The target is a CENP-V/GFA domain-containing protein from Pseudoalteromonas.

Target sequence: MDKCVNVKCQCGKVRGVVSCGNRLFHNRVVCYCDDCQAFVGHLAQQNVLNEYGGSDVFQVSASQLTFTHGHEEIACLTVTREGVHRWFASCCNSPLGNTMNARWPLVGLLHSCIEENLDDVVGPPSGSVFCKFANAAIPVEIKGPWSHKRVVANLVLKIVLWRLLRKNTPSPFYRQGEPLVKPYCLVDKSN

Starting nanobody, numbered sequentially rather than by an antibody scheme: QVQLQESGGGLVQPGGSLRLSCAASGLTSSIPAMGWFRQAPGKEREFVAMILLASGRTDYADSVKGRFTISRDNGKNTVYLQMDSLKPEDTAVYYCAARVLAPPRGGVPTAEYSWGQGTQVTVSS

Computed backbone of the complex, before any changes:
């Protein structure tokens, strides 16, 4: 049976559905990168992070995510001008997810916008990335079972698969190569 | 409306140090980031350093990495730039910059800079 999870912002105006598929079509990691922490901090949603600064990220292809309500509330920012697109619900400042661009099939959804318990649907995170940016040393039991190399290798294989299957389209975030909402930049190095 | 007050510029010998300060006042609730740009004579204004006020994440121009340190005062909209190992090519007017979120136009917020008046830094023997 095909599993689905529901996306919802905190106030309920933004809603969507994710088709999870089999294990080849999703991934789950904890990301400690400083831009992820900056994104959540800017929105004043620090409770989304674990106590070590990590975001629980559910990774799917763009074609697996469909927004059903509240499209007008979806906004985009970047931390730096050329940075990852950070999508959020502006109605309540709920972080939603992260994307690179229209060609890249990966969508990194934050656990905070997923109604279901992902442990029950897809299992716990496989591992952690960018751990050097964590607030403190991460306990082994929280890091997840996979080494950094295995986490990266698995993700690369899935991105290649998803690209070959053209799962970057249809996209909930891009049309004709452009973001549906123009991002604003927190740190703009050009004057 | 945001007003920026810089201080700390001056004349210093090569290898010396200066500390710049910038305090933001006025309507400050929508300032995600603050930092500095600089402009040398005959050149365009260039990025120096910036700090995100909520997270403390910093960014630096390659030309100043390892020599300059940006920091913030917790709970205040004040940032500092510690400039060490100064070189003659660091001579410029240093402008405090605050990233200010503008009200939405058509529901999408925009970000623009608010600028200080500038403070002269001169590195010369």
């Amino acid at each position: 049976m095909d599993k689905c999870v529901n996306v919802k912002c905190q106030c309920g105006k933004v809603r969507g559905v994710v088709s999870c598929g089999n294990r080849l079509f999703h991934n789950r990691v904890v990301c400690y990168c400083d831009d992820c922490q900056a994104f959540v901090g800017h929105l004043a949603q620090q409770n989304v992070l674990n106590e070590y600064g990590g975001s629980d990220v559910f990774q799917v292809s763009a074609s697996q995510l469909t927004f059903t309500h509240g499209h007008e509330e979806i906004a985009c920012l970047t931390v730096t001008r050329e940075g990852v697109h950070r999508w959020f619900a502006s109605c309540c400042n709920s972080p939603l997810g992260n994307t690179m661009n229209a060609r890249w099939p990966l969508v990194g959804l934050l656990h905070s916008c997923i109604e279901e318990n992902l442990d029950d649907v897809v299992g716990p995170p496989s591992g952690s990335v960018f751990c050097k940016f964590a607030n403190a040393a991460i306990p082994v039991e929280i890091k997840g079972p996979w080494s950094h190399k295995r986490v990266v290798a698995n993700l690369v294989l899935k991105i290649v698969l998803w690209r070959l299957l053209r799962k970057n389209t249809p996209s909930p975030f891009y049309r004709q190569g452009e973001p549906l909402v123009k991002p604003y930049c927190l740190v703009d190095k050009s004057n | 409306q945001v007003q920026l007050q810089e201080s700390g510029g001056g004349l210093v010998q090569p290898g010396g140090s200066l500390r710049l300060s910038c305090a933001a006042s006025g309507l400050t609730s929508s300032i995600p980031a603050m930092g500095w740009f600089r402009q040398a004579p005959g050149k365009e204004r260039e990025f120096v350093a910036m700090i995100l006020l909520a997270s403390g994440r910093t960014d630096y121009a390659d030309s100043v990495k390892g020599r300059f340190t940006i920091s913030r005062d917790n709970g205040k909209n004040t940032v500092y730039l510690q400039m060490d190992s100064l070189k003659p090519e660091d001579t410029a007017v240093y402008y405090c910059a605050a990233r200010v979120l503008a009200p939405p136009r058509g529901g999408v917020p925009t970000a623009e800079y608010s600028w200080g008046q500038g403070t002269q830094v001169t590195v010369s023997s």

All structures and binding effects here come from computation, not measurement.

The first mutant is A54V, in the nanobody's CDR2, where alanine rests against the target's G41. The interaction with the target is predicted to suffer. Valine still touches G41 and finds no new partner. Glycine has no side chain, so the alanine probably lies close to the target's helix backbone, with little room for a branched replacement.

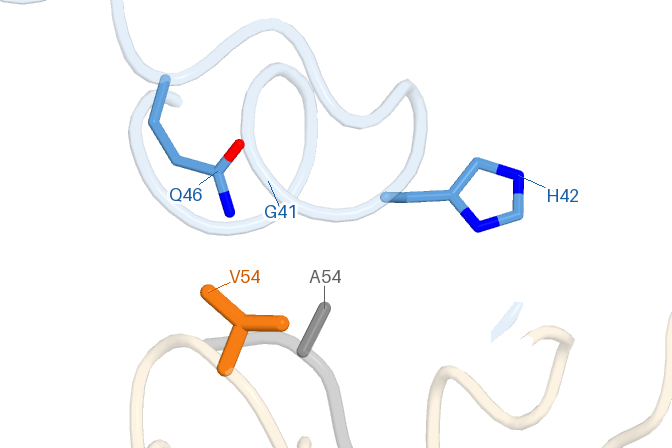
A54V near the target's G41, H42 and Q46, with the old side chain in gray, the new one in orange and target residues in blue. These views use one predicted model apiece and draw its polar contacts as dashes; the discussion ignores those that don't recur across predictions.

P32N replaces a CDR1 proline that sits against the target's H42 and L186. What it does to predicted binding is weaken it greatly, and the nanobody can no longer be placed reliably. Proline offers a compact nonpolar surface and stiffens its loop, and a flexible, polar asparagine likely fails at both jobs.

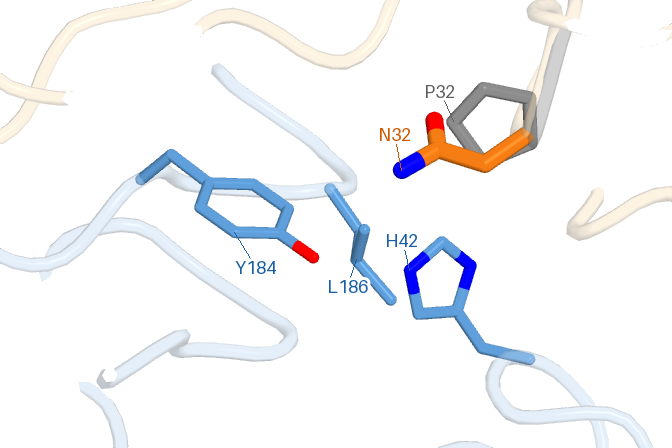
P32N laid onto the earlier design's pose, with the target's H42, Y184 and L186.

In CDR3, A111S adds a hydroxyl to an alanine that lies against the target's Y184. Computed for A111S: much weaker binding, with no dependable arrangement of the complex. Burying a hydroxyl without a hydrogen-bond partner is costly, which may be why such a small swap matters so much.

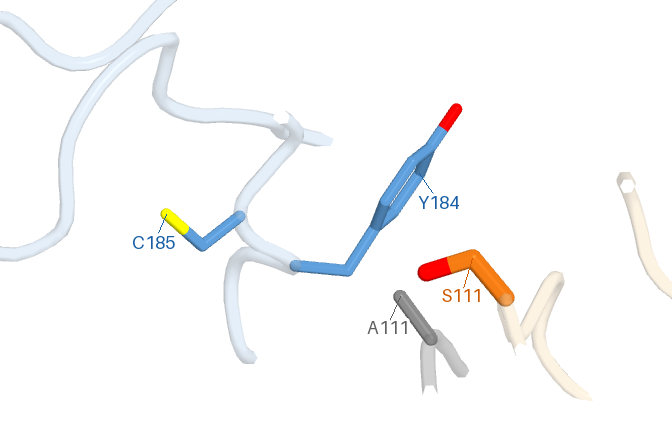
A111S with the target's Y184 and C185.

R57S shortens a CDR2 arginine that touches the target's D34 and V79 and forms salt bridges with D34 and D35. The modelled interaction suffers badly. Serine only grazes D34. It has neither the reach nor the positive charge that this acidic patch appears to call for.

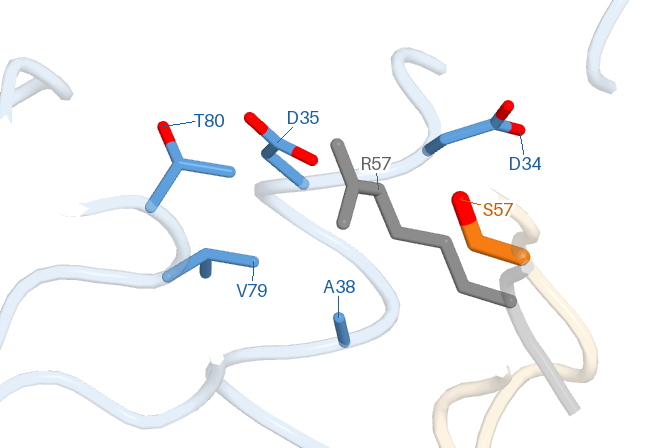
R57S with the target's D34, D35, A38, V79 and T80.

L101H changes another CDR3 neighbor of the target's Y184. The swap is expected to weaken binding sharply, and the prediction settles on no clear binding position. Leucine's flexible hydrocarbon can probably fit against the tyrosine in a way that a flat, more polar ring cannot.

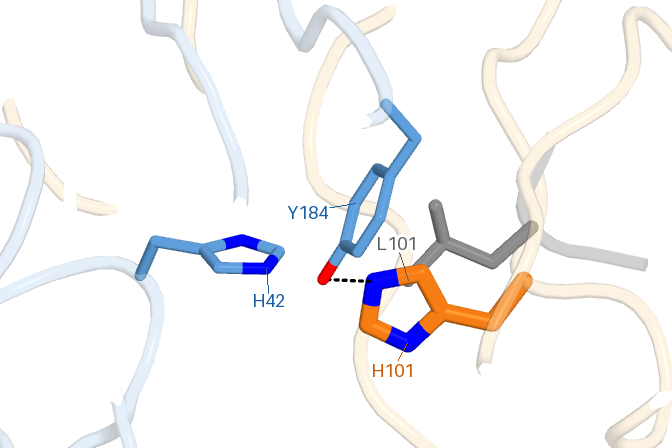
L101H with the target's H42 and Y184.

P103K puts lysine in place of a CDR3 proline that has no consistent contact with the target. Computed for P103K: tighter binding. The lysine just brushes the target's S90. Elsewhere, the nanobody's P109 picks up the target's A75, while its R57 stops nestling against D34. So light a touch hardly explains the gain, and removing the proline may also let the loop settle differently. P103K is carried forward into the best design so far.

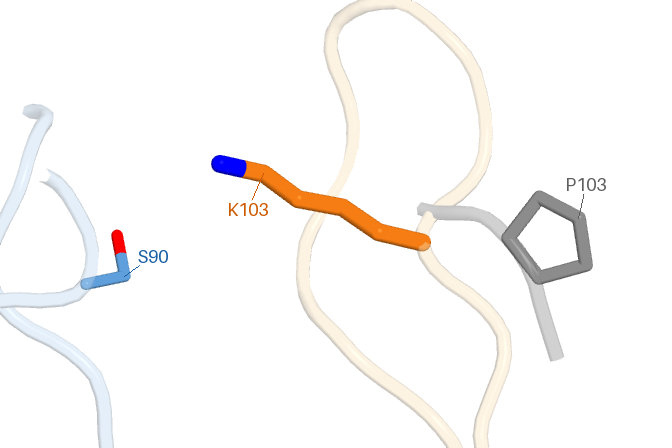
P103K with the target's S90.

Further along CDR3, P109I replaces the proline now touching the target's A75 and Y184. The interaction is predicted to benefit. Isoleucine keeps Y184 and trades A75 for F88, and the nanobody's framework R45 gains a hydrogen bond to the backbone of the target's N191. A larger hydrophobic side chain plausibly fills the space by these aromatic rings better. P109I joins P103K in the best design so far, where K103 now hydrogen-bonds to the target's S90.

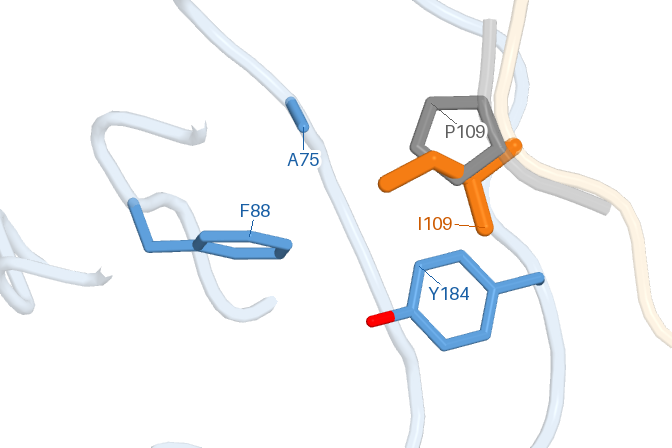
P109I with the target's A75, F88 and Y184.

Next door, V108P swaps a CDR3 valine that leans on the target's V181. What it does to modelled binding is leave it about as is. Proline only skims the target's V181 and K182, and the nanobody's K103 loses its hydrogen bond to S90. Neither the valine's contact nor that bond seems decisive. The best design so far keeps V108.

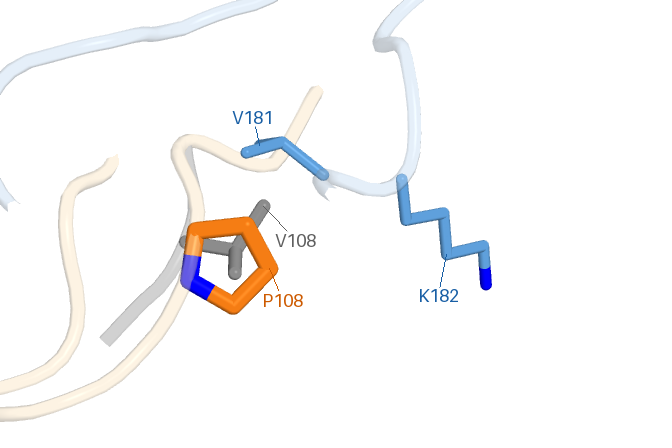
V108P with the target's V181 and K182.

D59T removes a CDR2 aspartate that lies against the target's K189 and makes a salt bridge with it. Computed for D59T: far weaker binding, with the nanobody's placement uncertain. Threonine can hydrogen-bond but cannot balance a positive charge. The nanobody's F37 and F47 also flank that lysine, so a charged partner may be especially valuable in such oily surroundings.

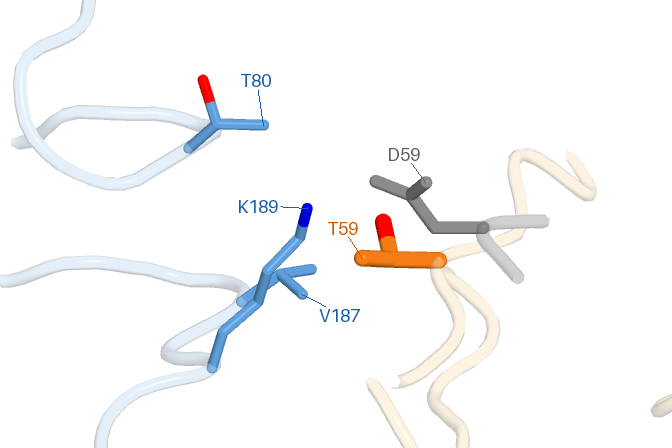
D59T with the target's T80, V187 and K189.

Y113I changes a CDR3 tyrosine that touches the target's D188 and N191 and hydrogen-bonds to the backbone of D188. The predicted interaction suffers heavily. Isoleucine retains only N191. The nanobody's R45 also loses its bond to N191, and its R99 loses a salt bridge with D188. Renewed contact between its R57 and the target's D34, salt bridge included, does not compensate. The tyrosine's ring and hydroxyl likely help hold the end of the target chain in place.

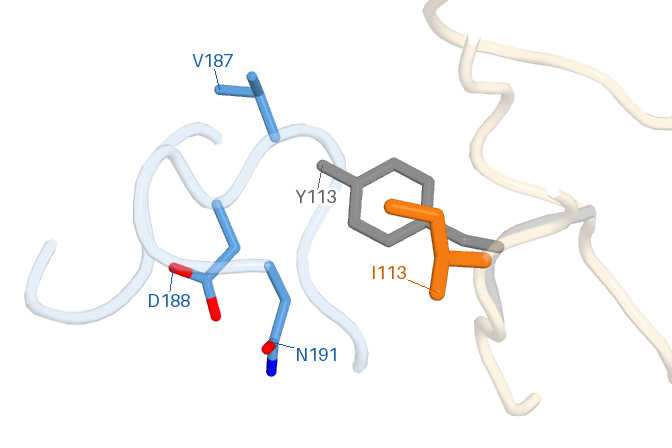
Y113I with the target's V187, D188 and N191.

R105P replaces a CDR3 arginine that makes no lasting contact with the target. The swap is expected to leave binding essentially unchanged. Proline stays clear of the target too, although the nanobody's R45 loses its bond to the target's N191. This position seems to tolerate a very different side chain because it lies away from the interface. R105 stays.

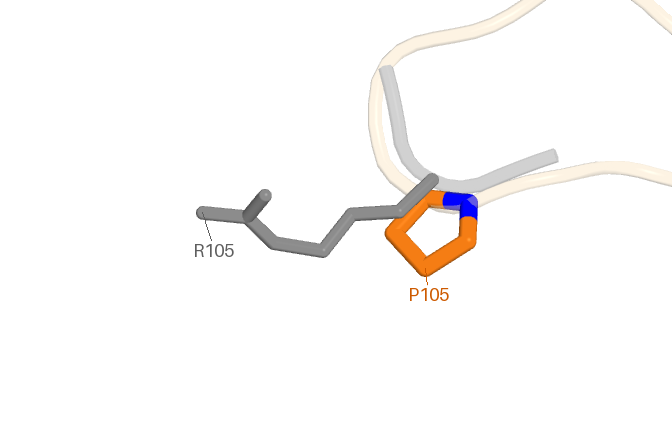
R105P, with no target residue close enough to be drawn.

P32N comes up again, now on the design carrying P103K+P109I, where the CDR1 proline still meets the target's H42 and L186. Computed for P32N: much weaker binding, again with no trustworthy placement. The CDR3 swaps apparently cannot make up for the shape and nonpolar contact that proline supplies.

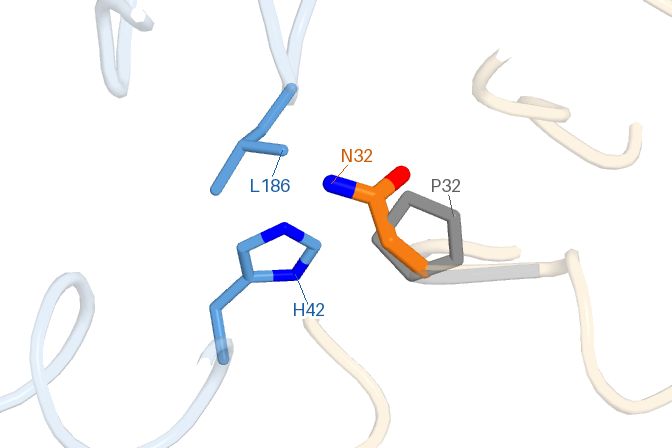
P32N laid onto the earlier design's pose, with the target's H42 and L186.

Y113L returns to the CDR3 tyrosine that holds the target's D188 and touches N191. The modelled interaction suffers severely. Leucine makes only glancing contact with the target's S190 and N191, and the hydrogen bonds from the nanobody's R45 and K103 disappear. Both leucine and isoleucine let go of D188, suggesting that hydrophobic bulk is no substitute for tyrosine's reach and hydrogen bonding.

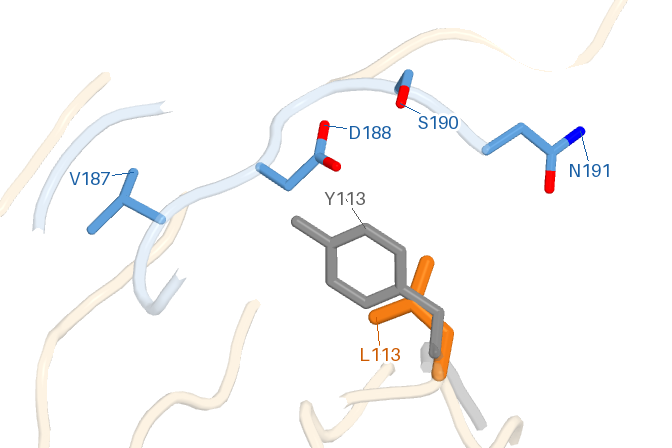
Y113L with the target's V187, D188, S190 and N191.

M50L exchanges a CDR2 methionine that rests on the target's V187. What it does to predicted binding is leave it much the same. Leucine keeps that contact. The nanobody's F37, D59 and R99 gain contacts with the target's S190, V187 and D188, respectively, while its R45 loses the bond to N191. Either hydrophobic residue seems able to cover the valine, and the extra contacts bring no clear advantage. The best design so far keeps M50.

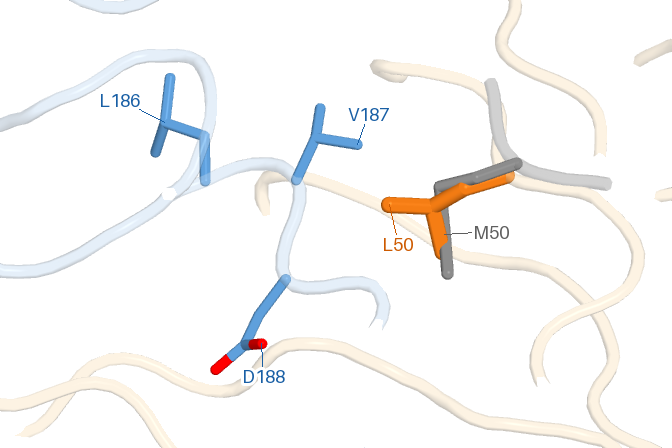
M50L with the target's L186, V187 and D188.

R57G removes the side chain of the CDR2 arginine, which now forms a salt bridge with the target's D35. Computed for R57G: far weaker binding. Glycine has no steady hold on the target. The nanobody's L52 also loses the target's V187, and its R99 gains contact with L186 but gives up the D188 salt bridge. As with serine, the missing length and charge are the likely cause, and glycine may loosen the loop as well.

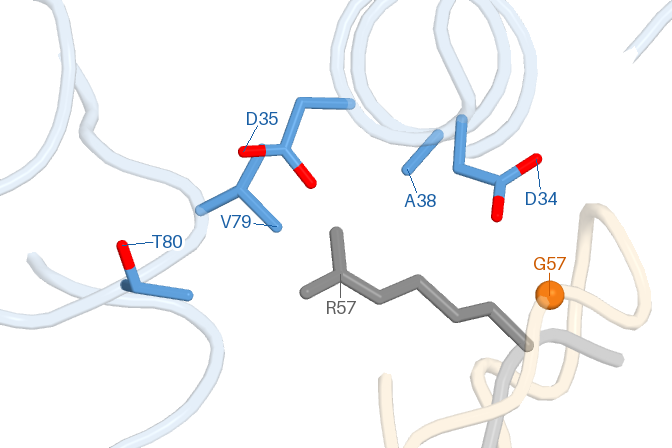
R57G with the target's D34, D35, A38, V79 and T80.

A111P revisits the CDR3 alanine beside the target's Y184. The interaction is predicted to suffer greatly. Proline still touches Y184, but the nanobody's P32 loses the target's H42, and its R45 and K103 lose their hydrogen bonds. Taken with serine, this suggests a snug site that suits alanine, where a hydroxyl or a backbone-constraining ring upsets the fit.

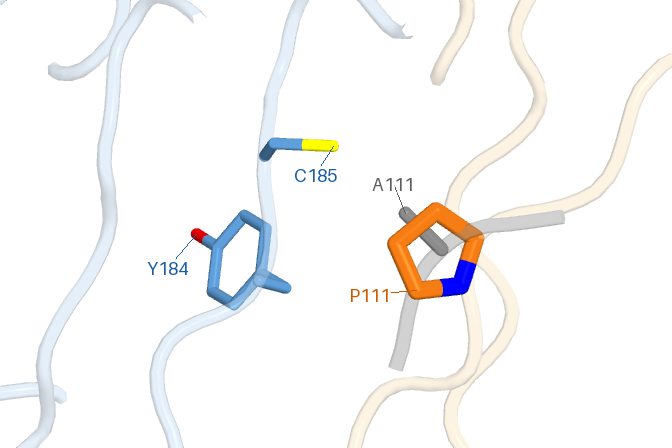
A111P with the target's Y184 and C185.

L101Y puts a large aromatic residue in place of the CDR3 leucine that meets the target's Y184. The swap is expected to weaken binding substantially. The new tyrosine touches the target's H42 instead of Y184. Added contacts from the nanobody's R57 to D34 and its R99 to L186 do not offset the change. Like histidine, tyrosine is a flat ring with a polar group, apparently a poor match for the space leucine fills.

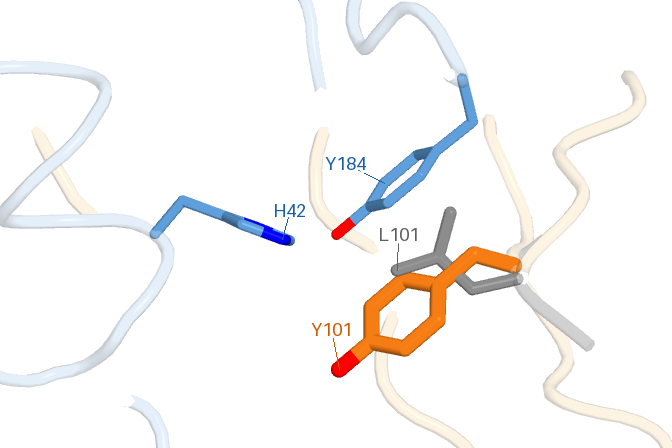
L101Y with the target's H42 and Y184.

R99A trims a CDR3 arginine that hydrogen-bonds to the backbone of the target's C185 and forms a salt bridge with D188. Computed for R99A: much weaker binding, and no well-defined complex. Alanine can make neither interaction, so the nanobody probably loses a central tether to the target's tail.

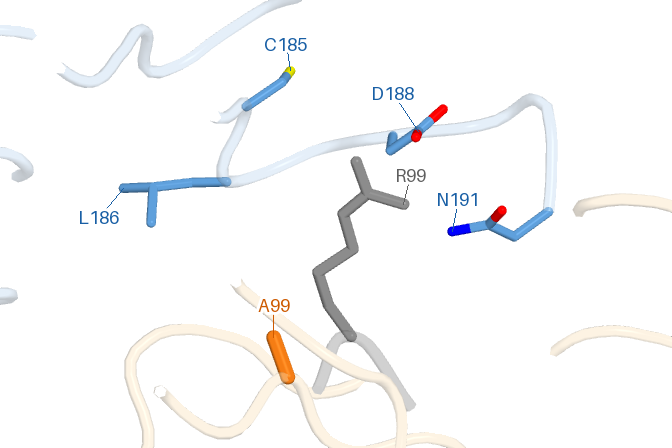
R99A with the target's C185, L186, D188 and N191.

The best design overall carries P103K+P109I. It is predicted to bind far better than the starting nanobody, and its modelled interface is a confident one.

Final sequence: QVQLQESGGGLVQPGGSLRLSCAASGLTSSIPAMGWFRQAPGKEREFVAMILLASGRTDYADSVKGRFTISRDNGKNTVYLQMDSLKPEDTAVYYCAARVLAKPRGGVITAEYSWGQGTQVTVSS

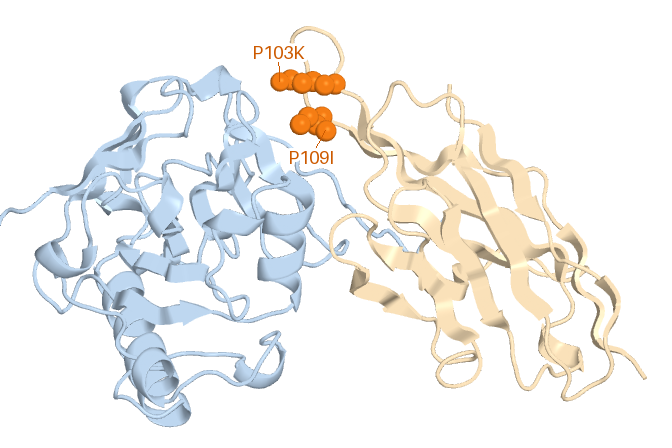
The whole final complex, with the target in pale blue, the nanobody in pale orange and the side chains that differ from the start as orange spheres.

The predictions favor a binder that grips the target's C-terminal stretch, from V181 to N191, with well-fitted nonpolar side chains. The target's Y184 is best served by leucine at nanobody position 101, alanine at 111 and isoleucine at 109, which also reaches the target's F88. Proline at 32 covers the target's H42 and L186, L52 adds contact with L186 and V187, and either methionine or leucine works at 50.

They also favor specific polar partners: arginine at 57 for the acidic patch around the target's D35, aspartate at 59 for K189, arginine at 99 for D188 and the C185 backbone, and tyrosine at 113 for the D188 backbone. Lysine is preferred to proline at 103, though its bond to the target's S90 may not be the reason. Positions 105 and 108 each accept proline without a clear gain.

The swaps the predictions disfavor are those that strip away the charged anchors, replace Y113 with an aliphatic residue, put polar groups at 32, 101 or 111, or crowd the small alanines at 54 and 111.